# Side-chain recognition between a nanobody and ribosomal protein uS3

The target was the KH type-2 domain of small ribosomal subunit protein uS3 from Anaplasma marginale.

Target sequence: LRSFVKKTFHHAAVSRVVIARKVDAVIINIHSARPGVIIGKKGTDIDRVKQKIAQMVNHDVELHIVEVK

Starting nanobody, numbered sequentially along the chain: QVQLVESGGGLVQAGGSLKVSCAASGRIDSDYFMAWFRQAPGKEREFVSGITASGTMLYADSVKGRFTISRDNTKNTVSLQMDSLKPEDTAVYYCAATSNYSGDVDEPSGLDYWGQGTQVTVSS

Predicted starting complex, target first:
Amino acid sequence: LRSFVKKTFHHAAVSRVVIARKVDAVIINIHSARPGVIIGKKGTDIDRVKQKIAQMVNHDVELHIVEVK
Amino acid sequence: QVQLVESGGGLVQAGGSLKVSCAASGRIDSDYFMAWFRQAPGKEREFVSGITASGTMLYADSVKGRFTISRDNTKNTVSLQMDSLKPEDTAVYYCAATSNYSGDVDEPSGLDYWGQGTQVTVSS
Repeated sequence: LRSFVKKTFHHAAVSRVVIARKVDAVIINIHSARPGVIIGKKGTDIDRVKQKIAQMVNHDVELHIVEVK
Repeated sequence: QVQLVESGGGLVQAGGSLKVSCAASGRIDSDYFMAWFRQAPGKEREFVSGITASGTMLYADSVKGRFTISRDNTKNTVSLQMDSLKPEDTAVYYCAATSNYSGDVDEPSGLDYWGQGTQVTVSS
């Protein structure tokens, strides 16, 4: 899962991916200096990736982007 | 035309909690990115947190783990729950939004609409 996220966003200056598994959700924290690149136009790129991750883990998924300066 | 109105600011002791809310009205579609910025005296306005229409959350590193953004699309309201508050969090908190974001949503120039701001003061 971590490698999929890093590959998907390799162009977005991702420094760290942190994954937390809760009872009813998987929380993925993506640390990036370029959070807008991750979101994409109107958020469509990140929504597509969120749906794919949800299928991979068979749970609800929360994506959190952490801006790194 | 979109109008943003903040509420919930106030005075709180360090270590305490406060929730600020932003109600959006006017022509809002499901594509709005909504965000909180803050400005302390003598400093530039800085990004705090944001949320996409689909629920993807953004946080500045300095507030991650202490602040939680949430969105109620049925009420067009975005809230910021602020826990473990520090005196350094003292600022005017501004709600902002854009439907035409192109990658700079963590910069003030990337947001089209702004609220009037609400004061949050954290005493030591």

All structures and binding outcomes described here were computed, and none was measured.

## Round 1

The binder received T to K at position 52, S to H at 99, Y to I at 101 and D to T at 106. In the parent, here the starting nanobody, T52 in CDR2 touched target I39. In CDR3, S99 had no steady partner, Y101 lay against target I39 and K42, and D106 met target P35 and E67.

Binding was expected to decrease. The variant could not be placed reliably, leaving the cause unresolved.

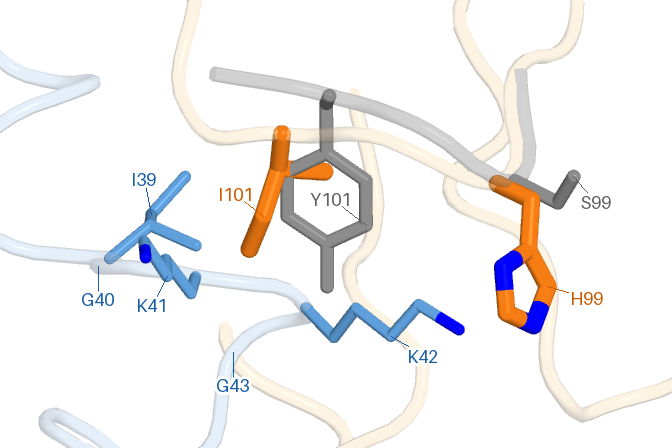
Y to I at 101 and S to H at 99 on the parent's pose, with old side chains gray, new ones orange and target I39 through G43 blue. Only one of the repeated predictions is pictured each time, with dashes for its possible hydrogen bonds; the text counts only contacts that most of the models share.

## Round 2

The changes were T to S at positions 52 and 56, G to R at 103 and D to L at 106. Binder T52 had touched target I39, T56 target I46 and I65, and D106 target P35 and E67, while G103 grazed target G36.

The predicted interaction weakened, and no dependable complex emerged. Lost threonine methyl groups may have loosened the packing, but no change was isolated.

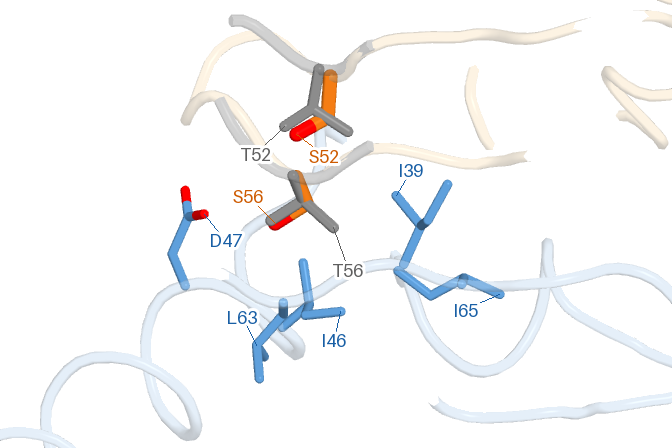
T to S at 52 and 56, near target I39, I46 and I65.

## Round 3

Y to S at position 59 altered a CDR2 residue whose backbone hydrogen-bonded to those of target I65 and E67.

The computed consequence for complex formation was negligible, and the parent was kept. The bonds survived, suggesting that they did not need the ring, and binder Y101 gained contact with target K41.

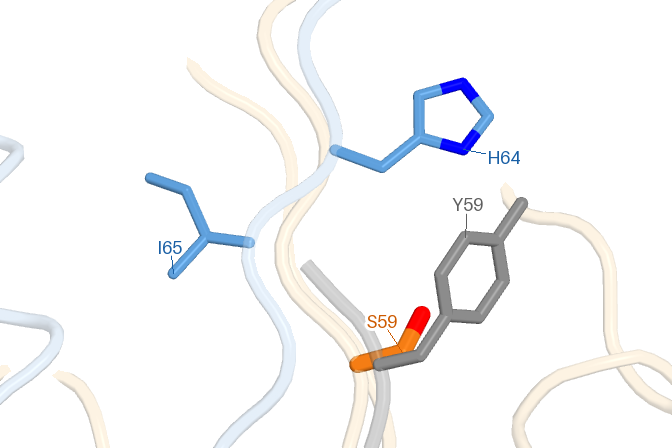
Y to S at 59, beside target H64 and I65.

## Round 4

T to K at position 52 was tried alone, replacing the threonine against target I39.

Predicted affinity fell sharply, with no credible binding geometry. In this parent, the loop perhaps could not accommodate a long, charged side chain there.

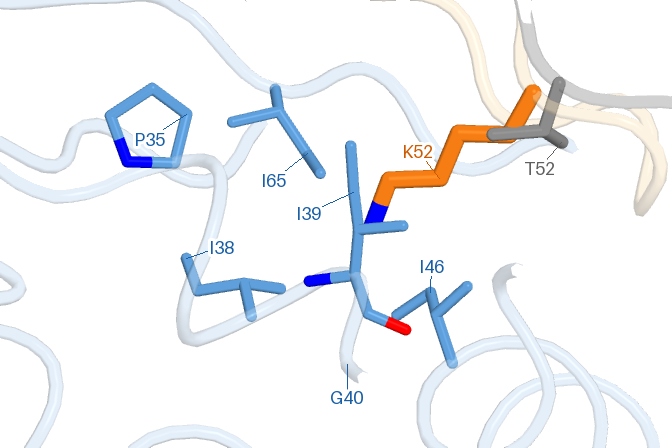
T to K at 52 on the parent's pose, near target I39, I46 and I65.

## Round 5

D to R at position 106 reversed a charge lying against target P35 and the similarly acidic E67.

Binding was expected to decrease. Although arginine might have complemented target E67, no reliable structure emerged to explain the loss.

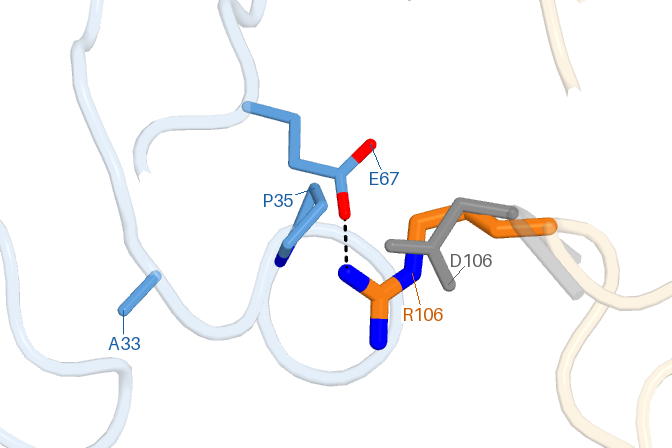
D to R at 106, near target P35 and E67.

## Round 6

D to E at position 31 lengthened a CDR1 side chain salt-bridged to target K42.

The modelled interaction persisted at about the same strength, and the parent stayed. Binder E31 only brushed target K42, while Y101 picked up target K41. The bridge probably contributed little.

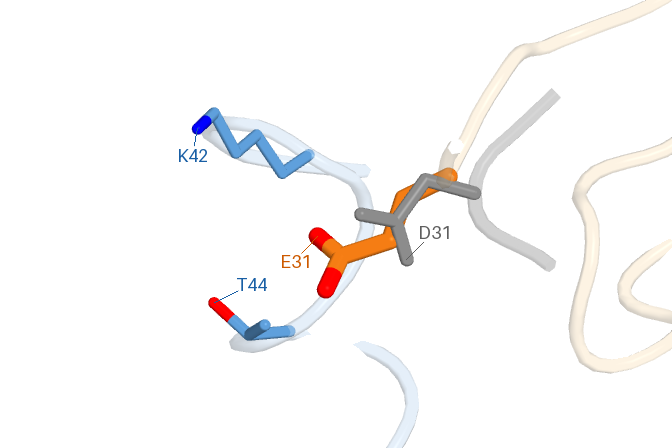
D to E at 31, near target K42 and T44.

## Round 7

This round combined D to V at position 31, S to K at 54, M to A at 57 and Y to I at 101. The old side chains had respectively bridged to target K42, hydrogen-bonded to target D47, rested on target H64, and covered target I39 and K42.

The predicted result was a loss of binding. Placement was uncertain, and no single change could be blamed.

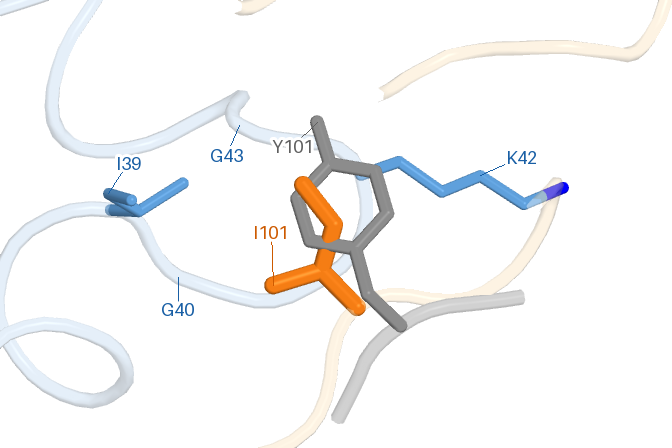
Y to I at 101, near target I39 and K42.

## Round 8

Y to V at position 59 revisited the backbone pairing with target I65 and E67.

Predicted affinity stayed about where it was, and the parent remained. Valine kept the pairing and touched target V66; binder Y101 gained target K41, and binder T56 lost target I65. Again, the backbone seemed to matter most.

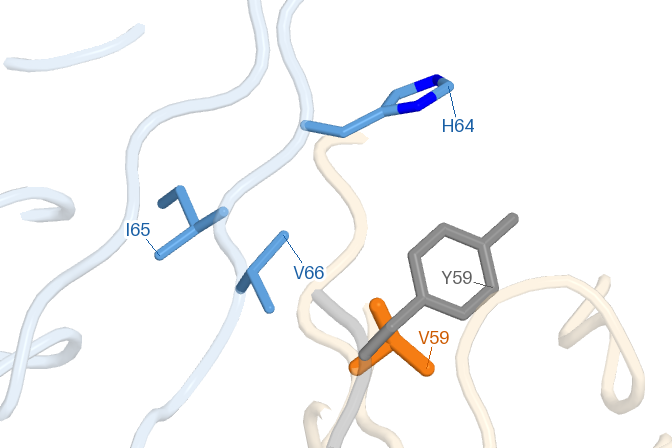
Y to V at 59, beside target H64, I65 and V66.

## Round 9

S to G at position 54 removed a hydroxyl bonded to target D47, while Y to N at 59 altered the residue paired with target I65 and E67.

Binding was expected to stay level, and neither change was kept. The pairing held, the glycine backbone bonded to target D47 and K50, and binder T52 also bonded to target D47, plausibly compensating for the serine.

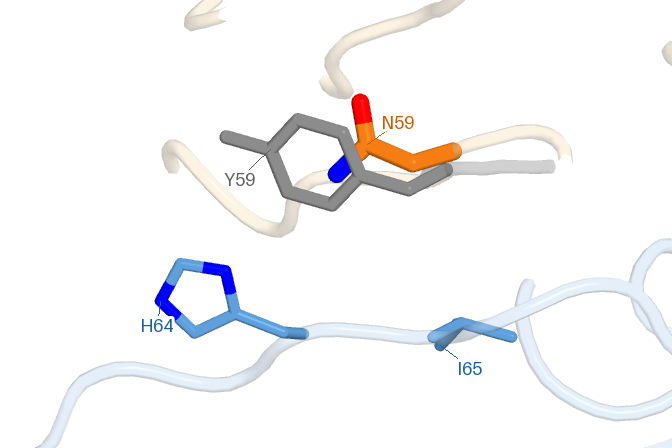
Y to N at 59, beside target H64 and I65.

## Round 10

The changes were D to G at position 31, G to P at 55, L to M at 58 and Y to A at 101. Binder D31 had paired with target K42, G55 lacked a steady partner, L58 nestled among target P35, I39 and I65, and Y101 covered target I39 and K42.

The interaction's predicted strength was essentially unaltered, and the parent stood. Methionine preserved leucine's contacts and the proline backbone bonded to target K50, perhaps offsetting the now faint contacts at binder positions 31 and 101.

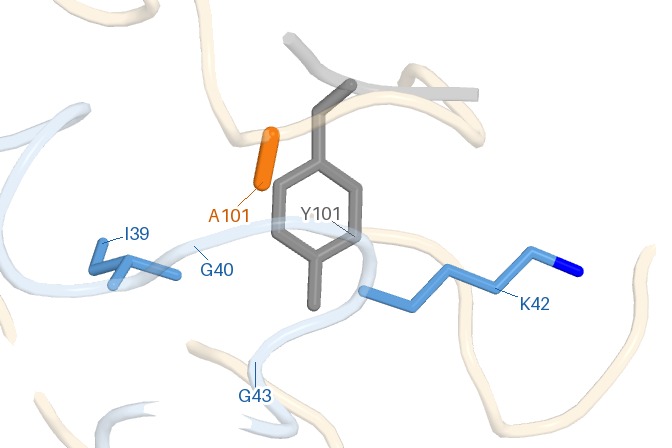
Y to A at 101, near target I39, G40 and K42.

## Round 11

L to E at position 58 placed a carboxylate where CDR2 met target P35, I39 and I65.

The computed effect was a large loss of binding, without a convincing complex. Burying a charge in this nonpolar patch was probably costly, consistent with the earlier tolerance of methionine.

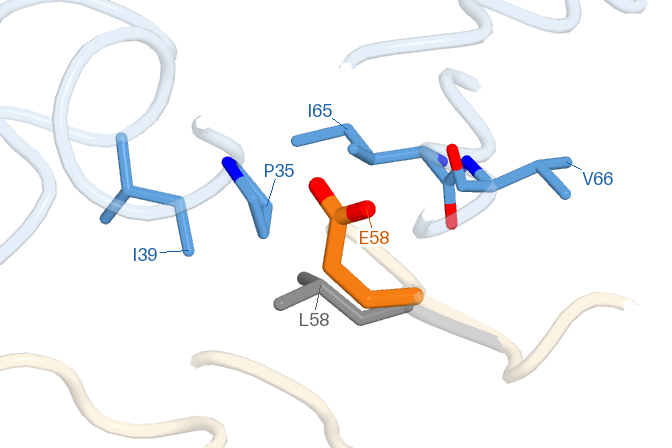
L to E at 58 on the parent's pose, among target P35, I39 and I65.

## Round 12

T to K at position 52 came with G to T at 55. The old threonine had touched target I39, and the glycine had no lasting contact.

Binding was expected to increase, and this variant became the parent. In a shifted pose, binder K52 formed a salt bridge with target D47, which binder S54 released. Binder T55 hydrogen-bonded to target K50, touched target E62 and paired backbones with target L63. Since lysine alone had fared badly, T55 probably supported an arrangement in which the charge found a partner.

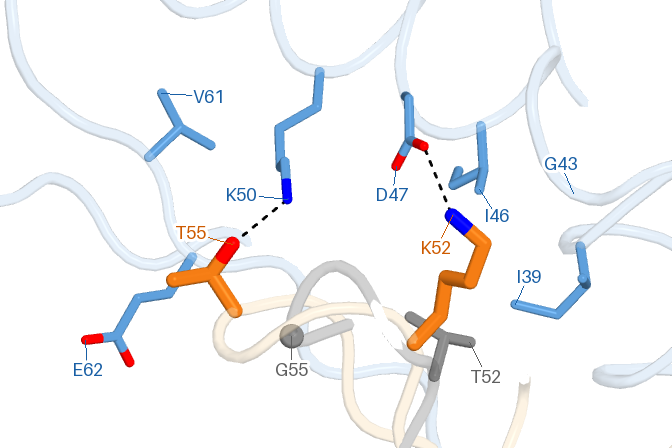
T to K at 52 and G to T at 55, near target D47, K50 and E62.

## Round 13

The binder received K to Y at position 52, T to W at 56, Y to R at 59 and D to H at 106. These positions had respectively engaged target D47, target K50 and L63, the target backbone at I65 and E67, and that at G36.

Predicted affinity fell steeply, and no trustworthy arrangement emerged. The new rings may have crowded CDR2, though the changes were not separated.

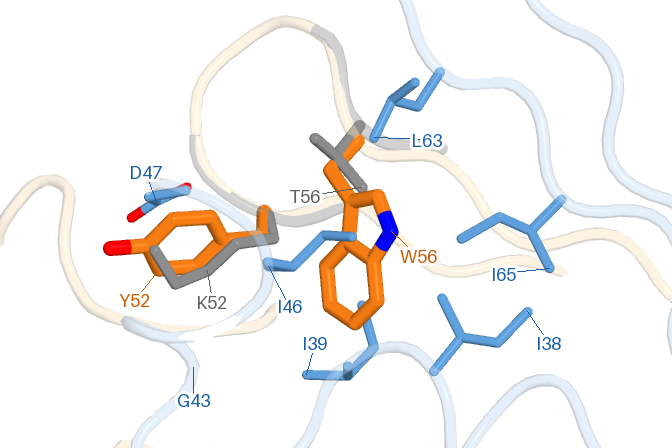
K to Y at 52 and T to W at 56 on the parent's pose, near target I46, D47 and L63.

## Round 14

K to H at position 52 accompanied D to Y at 106. The lysine had touched target G43 and bridged to D47; the aspartate had bonded to the backbone of target G36.

The modelled interaction remained about as strong, and the parent was retained. Histidine hydrogen-bonded to target D47, possibly standing in for the bridge, while tyrosine leaned on target P35 and E67.

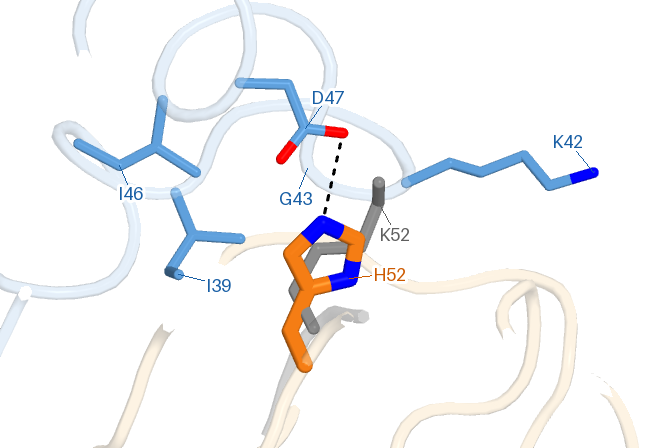
K to H at 52, near target G43 and D47.

## Round 15

T to R at position 56 came with L to I at 58. The threonine had engaged target K50 and L63, and the leucine target P35, I39 and I65.

Complex formation was predicted to suffer. Isoleucine kept leucine's partners, but the pose shifted, and binder R56 took the bridge to target D47 from binder K52. Competition for that carboxylate may explain the loss.

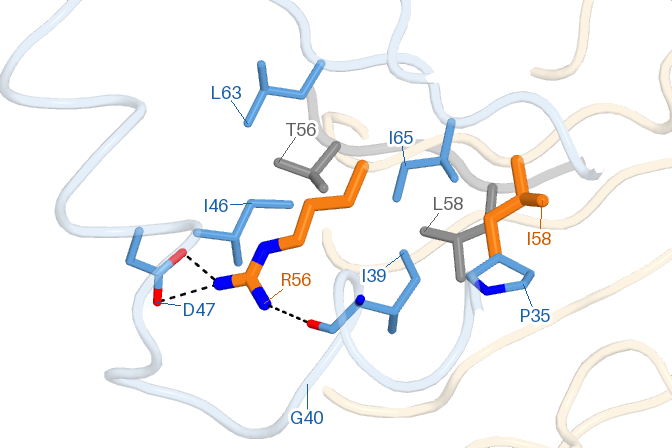
T to R at 56 and L to I at 58, near target I39, D47 and I65.

## Round 16

The changes were M to K at position 57, Y to I at 101, G to E at 103 and D to T at 106. Binder M57 had rested on target H64 and paired backbones with target L63 and I65. Binder Y101 had covered target I39 and K41 through G43, G103 had no steady partner, and D106 bonded to target G36.

Predicted affinity rose, and all four changes passed into the parent. Binder K57 kept methionine's contacts and bridged to target E62, while E103 bridged to target R34 and touched target V37. Binder T106 hydrogen-bonded to target E67, and I101 retained target I39. The new charge pairs plausibly helped, though this round isolated neither.

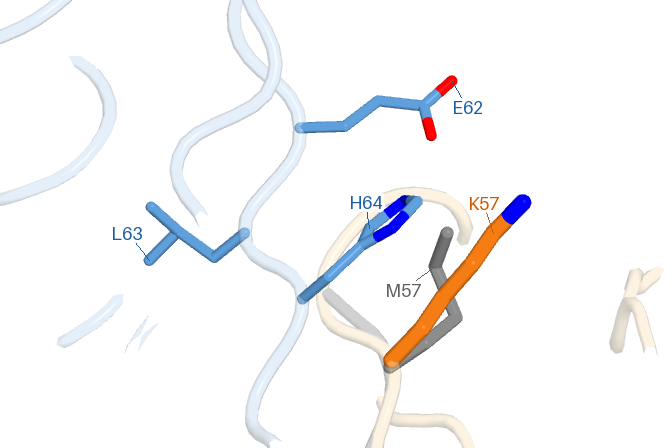
M to K at 57, beside target E62, L63 and H64.

## Round 17

K to Q at position 57 neutralized the side chain paired with target E62.

Binding was expected to decrease. Glutamine kept the backbone bonds and the contact with target H64 but lost the salt bridge, suggesting that the charge itself mattered.

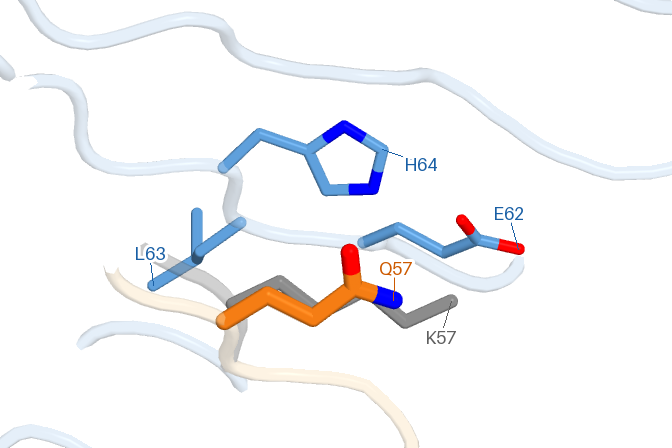
K to Q at 57, beside target E62 and H64.

## Round 18

F to D at position 33 in CDR1 came with V to D at 105 in CDR3. The phenylalanine had rested on target I39, and the valine had skimmed target G36.

The predicted interaction weakened greatly, leaving no well-defined complex. Replacing nonpolar groups with charges near target I39 was a likely cause, though either change could have dominated.

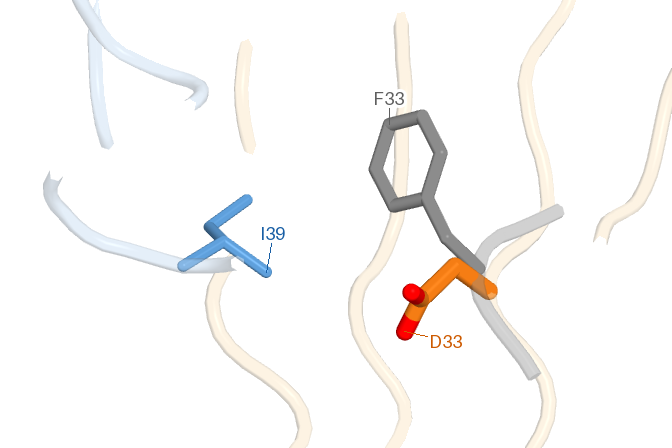
F to D at 33 on the parent's pose, beside target I39.

## Round 19

T to I at position 56 replaced a residue that touched target I39 and hydrogen-bonded to target K50.

The computed result was a gain in binding, and the change was kept. Isoleucine settled against target I46 and K50, where added nonpolar contact apparently outweighed the lost hydrogen bond.

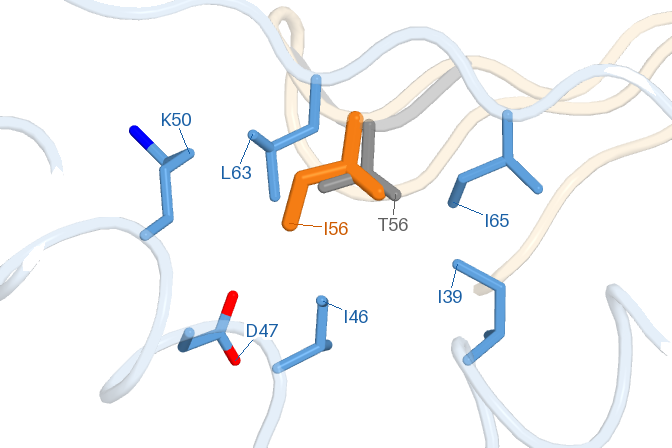
T to I at 56, near target I39, I46 and K50.

## The resulting design

The round 19 variant was the best overall, with predicted binding far better than at the start, although its modelled interface was only moderately certain. It carried the new residues K52, T55, I56, K57, I101, E103 and T106.

Final sequence: QVQLVESGGGLVQAGGSLKVSCAASGRIDSDYFMAWFRQAPGKEREFVSGIKASTIKLYADSVKGRFTISRDNTKNTVSLQMDSLKPEDTAVYYCAATSNISEDVTEPSGLDYWGQGTQVTVSS

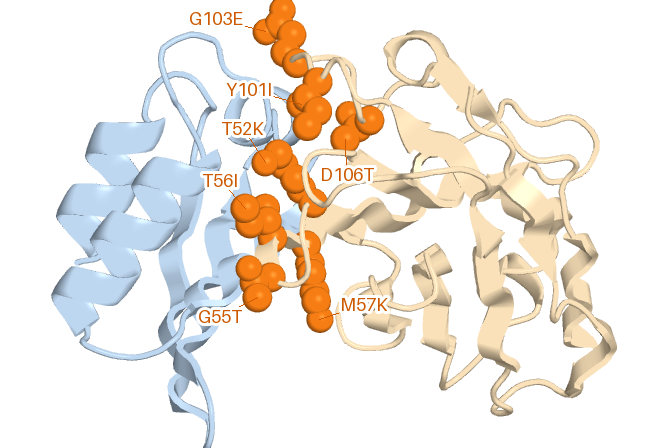
The final complex, with the target pale blue, the binder pale orange and side chains differing from the start as orange spheres.

## What the target asked of a binder

The predictions favored a CDR2 backbone paired with the target strand at L63, I65 and E67, through binder positions 55, 57 and 59 and extended by framework D61. Position 59 accepted varied side chains. Nonpolar residues suited binder position 58, against target P35, I39 and I65, and position 56, against target I46, while binder F33, I101 and V105 gathered around target I39.

Around this core, the favored design matched charges: binder K57 with target E62, binder E103 with target R34, and binder K52 with target D47, the last supported by binder T55. The predictions argued against lysine at binder position 52 without that support, acid at 58 or at 33 and 105 together, and arginine at 106. Less certainly, they also disfavored arginine or tryptophan at 56.